# A minibinder on the helical face of a MarR-type protein

The surface covered by the binder was a mostly helical face of an HTH MarR-type domain-containing protein from Betaproteobacteria. A nonpolar patch of methionine, alanine and leucine lay between an acidic loop and exposed arginines. The structures and outcomes described here reflect a computer model's assessment of the interface, and none was measured in a laboratory.

Target sequence: MKRDFTQRFGFLVKSVGKLYSEEFDRLARERIGLTSAQCRLLGALAMHDEDEPLSQAELAQRLDLTPMAVAGLCNRMAAAGWIRREPSATDRRVNRIHLQPSAEKALDAALSISDGLNARVMSVLSQPERAQLLVLLNKVRGSLIDITSGDAQKP

Starting minibinder, 71 residues: MALDLEEFLRLNPYAQVRYIRRLAADPSTSLEDLEEAIRRFLEHLRNSGGPNPPAEFADEFVKQARRKKRR

Predicted starting complex, target first:
């Protein structure tokens, strides 16, 4: 009961992250008809050059999902007309993935949701507080990446 | 293709990605213009509040754009 500062950090990180994600998901479902996971998939695909092959394993790693979860998302998104897949001419286990125009509109809407949500969330902070928060969060994120990366190699 | 920096800076991040991809695909684009667009795009993402997919996947995007310019 008297370990407040340690529990507060872990609790606050988890609580802020969960509350933020839940509100984004609610807005995305309401305004776009997609879950946050579906928006993340479309974003990852938008950032990938559609002329380049993309393996399921690579996409799963980028999204921090299992290959099975990624396969399911892609199948549903293709069936619903958000993406179109074509096998690579040289490796049929790899696809070129094309965003449909509906997906591009959805991504623009997701950015608008994110911008609006970020502005509302940060409104309780002064401008210097916002800048400092981002600096500190990036430092902590960097530390966590180093701690959890078993493959990090020294230069 | 020549970089129109004023137009570029008004675009949202996904539109900037598409713009950079067009720059990288056009053989007439100077390396200087491509690198300036990339630098400005990354600066835009760094200054944006909160997580979003463009920031999360930017490193791989930049690698692919540079690779495409070299062909």
């Amino acid at each position: 009961m008297k370990r407040d500062f340690t529990q507060r950090f872990g609790f606050l990180v988890k609580s802020v992250g969960k509350l933020y994600s839940e509100e984004f998901d609610r807005l995305a479902r309401e305004r776009i008809g997609l879950t946050s996971a579906q928006c993340r998939l479309l974003g990852a695909l938008a950032m990938h050059d559609e002329d380049e092959p993309l393996s399921q394993a690579e996409l799963a790693q980028r999204l921090d999902l299992t290959p099975m979860a990624v396969a399911g998302l892609c199948n549903r998104m293709a069936a619903a007309g958000w993406i179109r897949r074509e096998p690579s001419a040289t490796d049929r286990r790899v696809n070129r993935i094309h965003l449909q125009p509906s997906a591009e509109k959805a991504l623009d809407a997701a950015l608008s949701i994110s911008d609006g949500l970020n502005a509302r969330v940060m409104s309780v902070l002064s401008q210097p507080e916002r800048a400092q928060l981002l600096v500190l969060l990036n430092k902590v994120r960097g530390s966590l990446i180093d701690i959890t990366s078993g493959d990090a190699q020294k230069p | 293709m020549a970089l129109d920096l004023e137009e570029f800076l008004r675009l949202n991040p996904y539109a900037q990605v598409r713009y950079i991809r067009r720059l990288a695909a056009d053989p007439s684009t100077s390396l200087e213009d491509l690198e300036e667009a990339i630098r400005r795009f990354l600066e835009h993402l760094r200054n944006s509040g909160g997580p979003n997919p463009p920031a999360e996947f930017a490193d791989e995007f930049v690698k692919q754009a540079r690779r495409k310019k070299r062909r």

Each trial altered the working design, meaning the best sequence found so far, and was compared with it.

## The polar rim and the binder's loop

In trial 1, Q64N scored below the starting design. Gln64, in the binder's fourth helix, had hydrogen-bonded to target His48 and the backbone of Asp49. Asparagine only grazed Asp49, suggesting that the same amide on a shorter side chain could not reach.

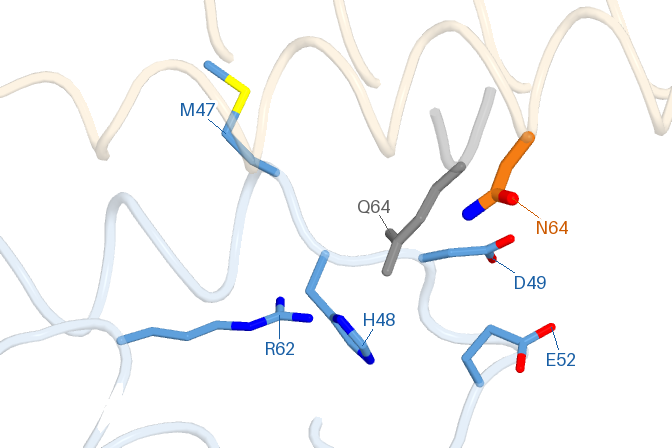
Q64N near target His48 and Asp49, with the old side chain gray, the new one orange and target residues blue. In every panel, a dashed line is a polar contact in that particular model; the text counts only contacts that most of the models share.

Trial 2, E56W, brought a large predicted loss. Glu56, also in the fourth helix, had formed a salt bridge with target Arg40, and with tryptophan there the binder could not be placed reliably. Lost charge pairing, added bulk or both may have been responsible.

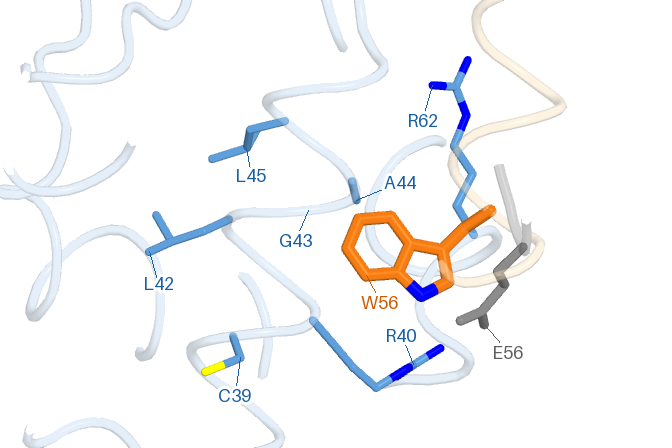
E56W laid onto the earlier pose, near target Arg40, Gly43 and Arg62.

N52Q was predicted to be neutral in trial 3. The binder's loop residue Asn52 had merely brushed target Ser114, and glutamine found no lasting partner, so little appeared to be at stake.

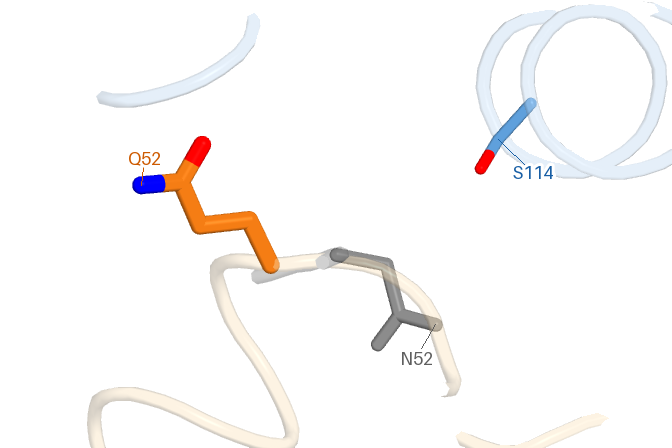
N52Q beside target Ser114.

## Around Met47 and its charged flanks

Trial 4, R21I+F61M, scored far below the working design. Arg21, in the binder's second helix, had hydrogen-bonded to the target backbone from Ala46 to His48 and rested against Asp49, while Phe61 in the fourth helix lay on target Met47. The variant had no dependable binding geometry, and the effects of the substitutions could not be separated.

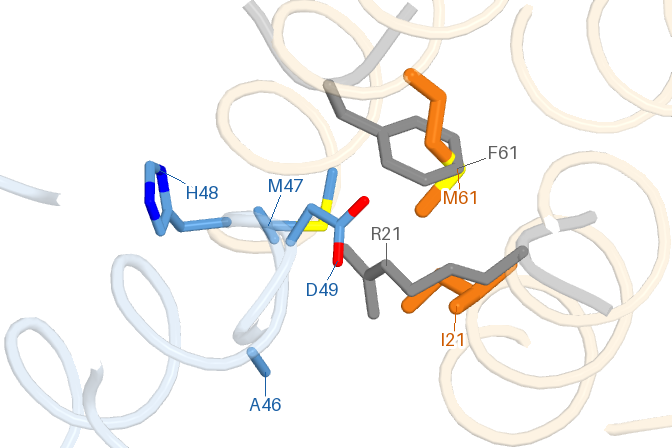
R21I+F61M laid onto the earlier pose, near target Ala46 through Asp49.

Trial 5, R21F, brought a large predicted gain and became the working design. Phenylalanine gave up the arginine's hydrogen bonds and lay against target His48 and Asp49. Binder Gln64 gained packing with His48 and a hydrogen bond to the Met47 backbone, and binder Phe57 reached target Leu63, although binder Tyr14 left target Gly43. A broad, rigid ring may have suited this loop better than a flexible charged chain, whose hydrogen bonds compete with water.

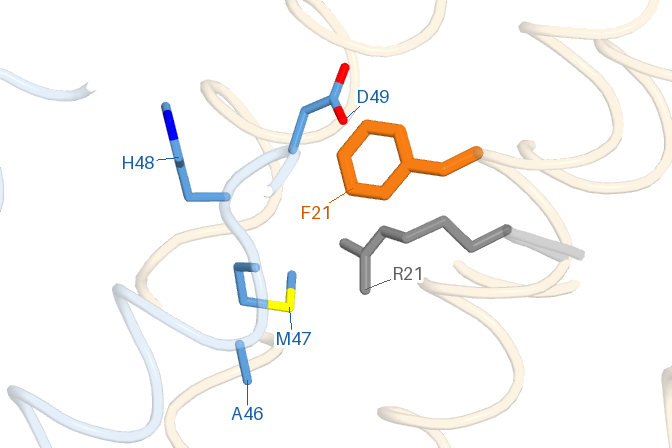
R21F beside target Met47, His48 and Asp49.

E56R+R71A was predicted to be strongly deleterious in trial 6. Binder residue 56 exchanged its salt bridge to target Arg40 for one to Asp64 and hydrogen-bonded to the backbone of Gln61 and Arg62, but came close to the like charge of Arg141. At the binder's C terminus, alanine removed a salt bridge to target Glu52. Binder Phe57 also slipped off target Gly43 and Met47. The new polar contacts apparently did not compensate, though neither substitution could be blamed alone.

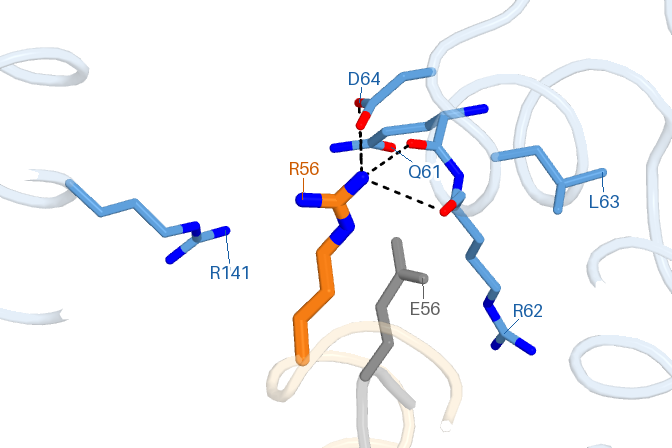
E56R near target Arg62, Asp64 and Arg141, with the old binder laid onto the new pose.

In trial 7, F21S scored far below the working design. Serine scarcely reached target Asp49 and no longer covered His48, and binder Gln64 lost its hydrogen bonds to Met47 and His48. The ring had probably supported these neighboring interactions as well as making its own.

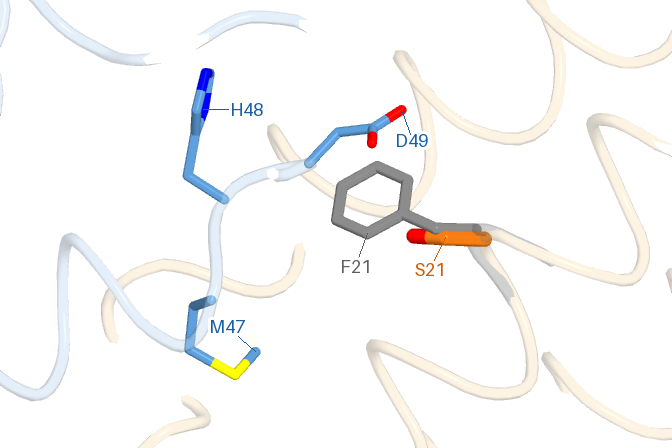
F21S beside target His48 and Asp49.

A large predicted loss followed K68Q in trial 8. Lys68, late in the binder's fourth helix, had formed salt bridges with target Asp49 and Asp51. Neutral glutamine left the binder's placement uncertain, consistent with a need for positive charge opposite this acidic loop.

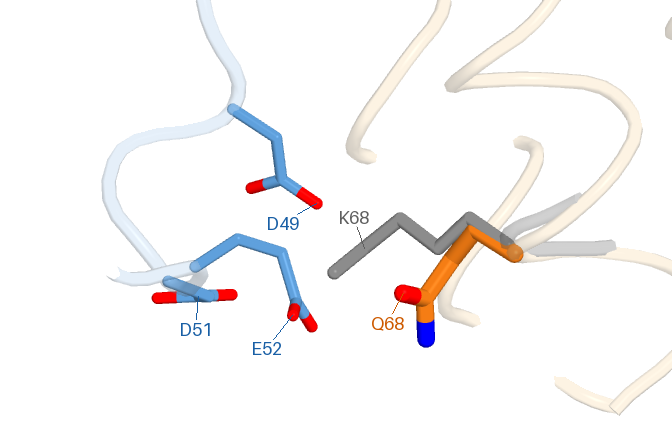
K68Q laid onto the earlier pose, near target Asp49, Asp51 and Glu52.

## The surface from Tyr20 to Leu111

Trial 9, P51F, scored about level with the working design and was not kept. Pro51, in the loop before the binder's fourth helix, had only skimmed target Ser114. Phenylalanine reached target Tyr20, but the aromatic contact gave no evident advantage.

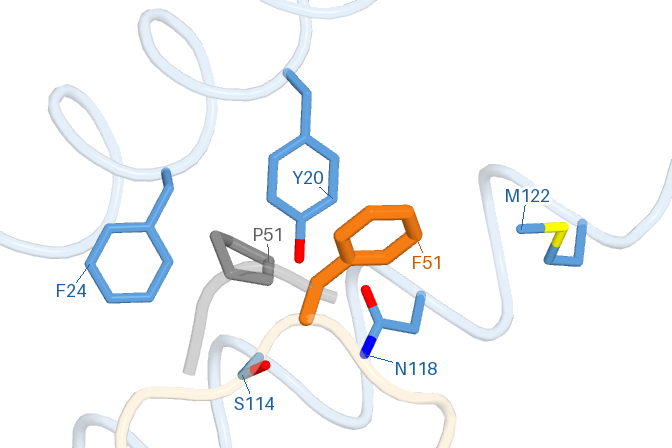
P51F near target Tyr20, Phe24 and Ser114.

Y14L was predicted to be deleterious in trial 10. Tyr14, in the binder's second helix, had nestled among target Ala46, Met47, Leu107 and Leu111. Leucine kept only Ala46 of these and touched Glu104. Binder Arg18 gained a salt bridge to Glu104, while binder Asn12 lost its hydrogen bond to target Asp108. The smaller side chain seemed unable to span the nonpolar patch.

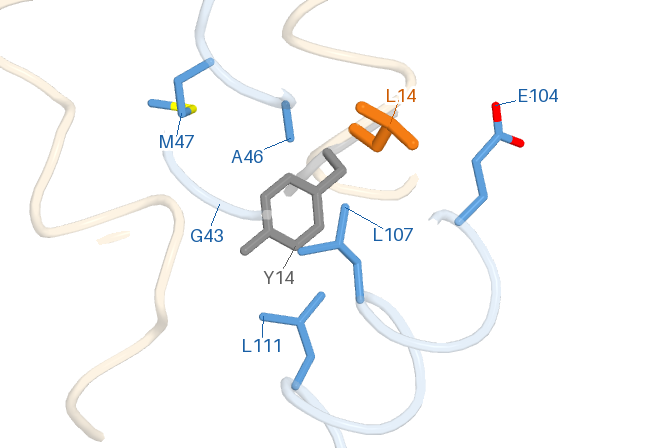
Y14L near target Ala46, Met47, Glu104 and Leu111.

In trial 11, P51Y was predicted to be neutral and was set aside. Unlike proline, the binder's tyrosine made backbone hydrogen bonds with target Tyr20 and Ser114, hydrogen-bonded to Ser36 and lay against Tyr20, Phe24 and Arg40. Binder Gln64 lost its packing with target His48, but the contacts did not readily explain the lack of benefit.

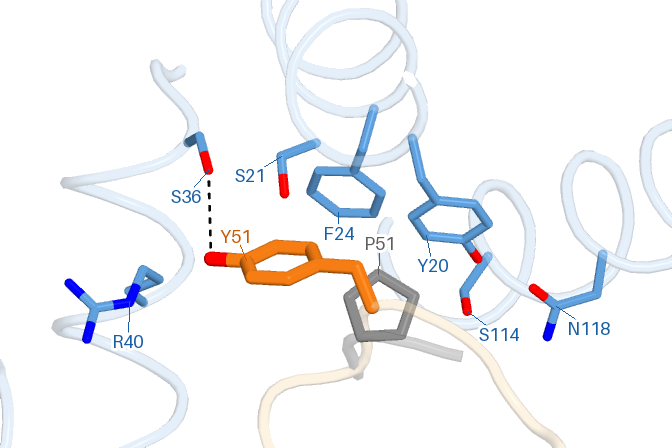
P51Y near target Tyr20, Phe24, Ser36 and Arg40.

Trial 12, S48R+P51Y, scored above the working design, and both substitutions were carried forward. Ser48, in the binder's third helix, had had no steady partner, whereas arginine formed a salt bridge with target Asp115. Binder Tyr51 again lay against target Tyr20, with backbone hydrogen bonds to Tyr20 and Ser114. Since P51Y alone had been neutral, the gain pointed to the arginine, although it may have needed the tyrosine alongside it.

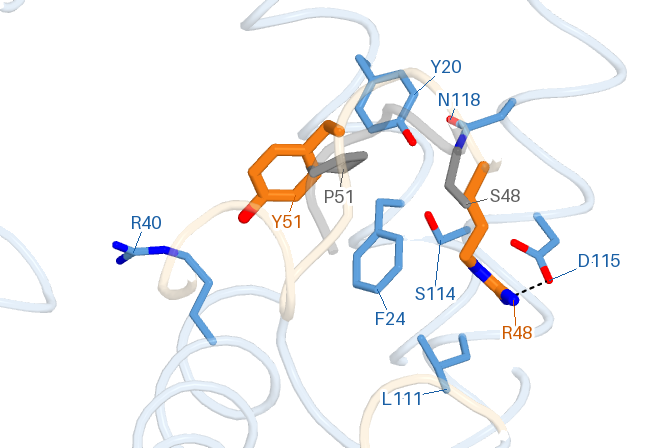
S48R+P51Y near target Tyr20, Ser114 and Asp115.

## The central patch and the helices behind it

R39E+P54A gave a predicted loss in trial 13. Residue 39, in the binder's third helix, had no consistent target contact with either charge. Pro54, early in the fourth helix, had rested on target Met47, which alanine hardly reached, and binder Tyr51 lost its backbone hydrogen bond to target Tyr20. This trial alone could not apportion the loss.

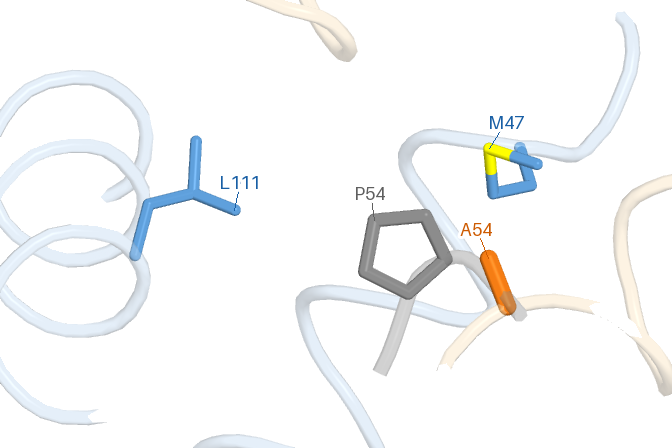
P54A near target Met47 and Leu111.

In trial 14, D59K scored far below the working design. Asp59, in the binder's fourth helix, had no persistent contact with the target, yet the variant yielded no trustworthy complex. The contacts did not explain this, though charge reversal might have disturbed the binder's own electrostatics.

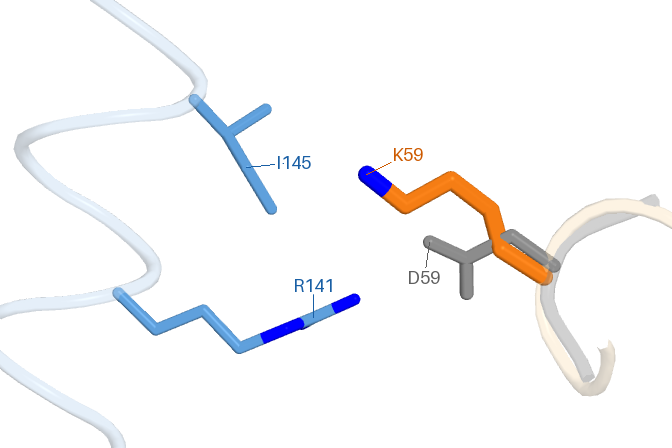
D59K laid onto the earlier pose, near target Arg141 and Ile145.

Trial 15, R46A, was predicted to be strongly deleterious. Arg46, in the binder's third helix, likewise lacked a steady target partner, and alanine left the binding geometry unresolved. A role within the binder's fold was possible, but the interface offered no explanation.

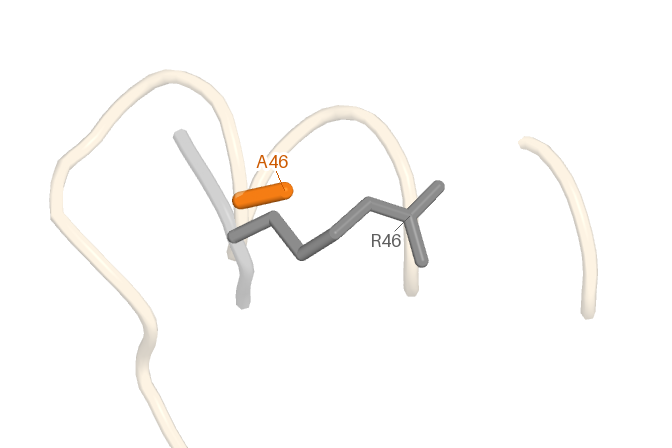
R46A laid onto the earlier pose, with no target residue close enough to be drawn.

F57S+Q64S produced a large predicted loss in trial 16. Binder Phe57 had covered target Gly43, Ala44, Met47 and Leu63, while binder Gln64 had hydrogen-bonded along Met47 to Asp49. With serines in these fourth-helix positions, no reliable arrangement emerged. Both packing and polar reach were probably lost, in unknown proportion.

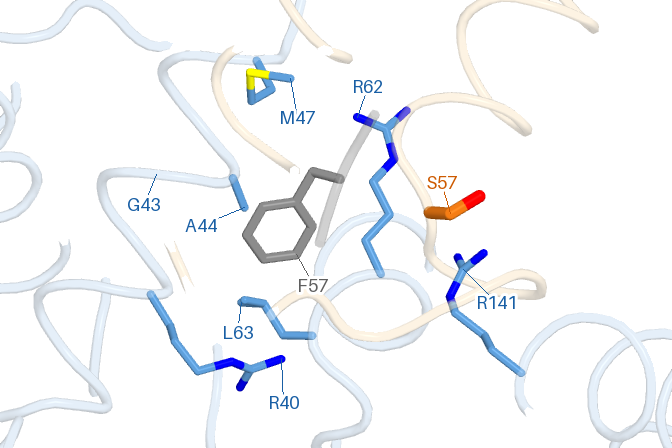
F57S laid onto the earlier pose, near target Gly43, Ala44, Met47 and Leu63.

In trial 17, P54A alone scored below the working design. Alanine still touched target Met47, and binder Asn52 gained contact with target Leu111, but binder Tyr14 left target Gly43. This substitution was thus enough to cause a loss without R39E, perhaps because proline's ring had braced the junction of loop and helix.

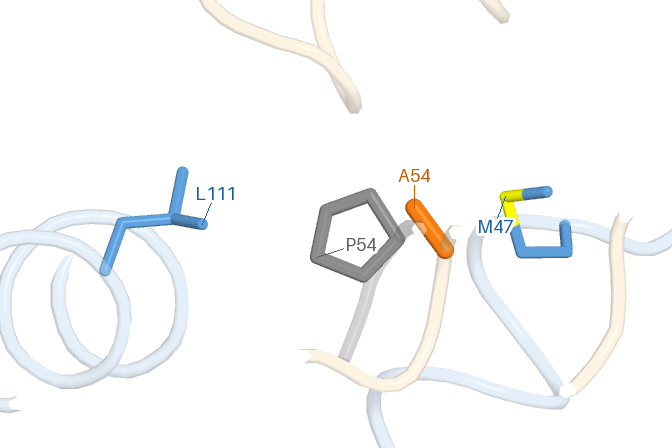
P54A beside target Met47 and Leu111.

Trial 18, N52T+P54A, was predicted to be neutral and was not adopted. Binder Thr52 sat against target Leu111, which asparagine had only grazed in the working design, and Ala54 kept contact with Met47. Threonine appeared to offset the cost of alanine, possibly because its branched side chain restored some rigidity. Packing alone was an unlikely explanation, since Asn52 had also reached Leu111 in trial 17.

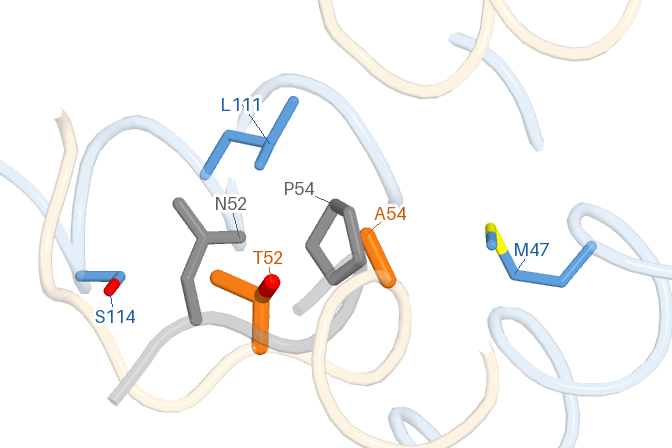
N52T+P54A near target Met47, Leu111 and Ser114.

## The interface as a whole

The best design was that of trial 12, carrying R21F+S48R+P51Y. It scored far above the starting design, and its interface was predicted with confidence.

Final sequence: MALDLEEFLRLNPYAQVRYIFRLAADPSTSLEDLEEAIRRFLEHLRNRGGYNPPAEFADEFVKQARRKKRR

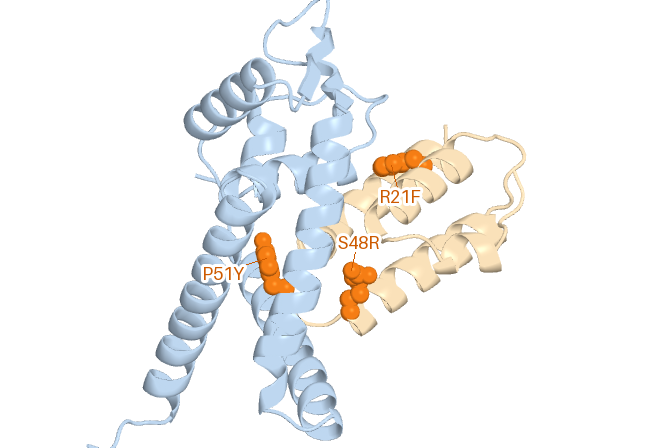
The final complex, with the target pale blue, the binder pale orange and the side chains changed by R21F+S48R+P51Y as orange spheres.

The predictions favored a binder that surrounded target Met47 with nonpolar side chains: Tyr14, Val17, Phe21, Phe41, Pro54, Phe57 and Phe61. The clearest gain came from an aromatic ring at binder position 21, against target His48 and Asp49. Around this center they favored a full-length glutamine at 64 and complementary charges, with binder Lys68 facing target Asp49 and Asp51, binder Glu56 facing target Arg40, and binder Arg48, in company with Tyr51, facing target Asp115.

They disfavored smaller side chains at binder positions 14, 21 and 64, replacement of the charges at 56 and 68, and alanine at 54 unless threonine occupied 52. Binder Arg46 and Asp59 were also best retained despite having no steady target contact, while added contacts at position 51 brought no predicted benefit on their own.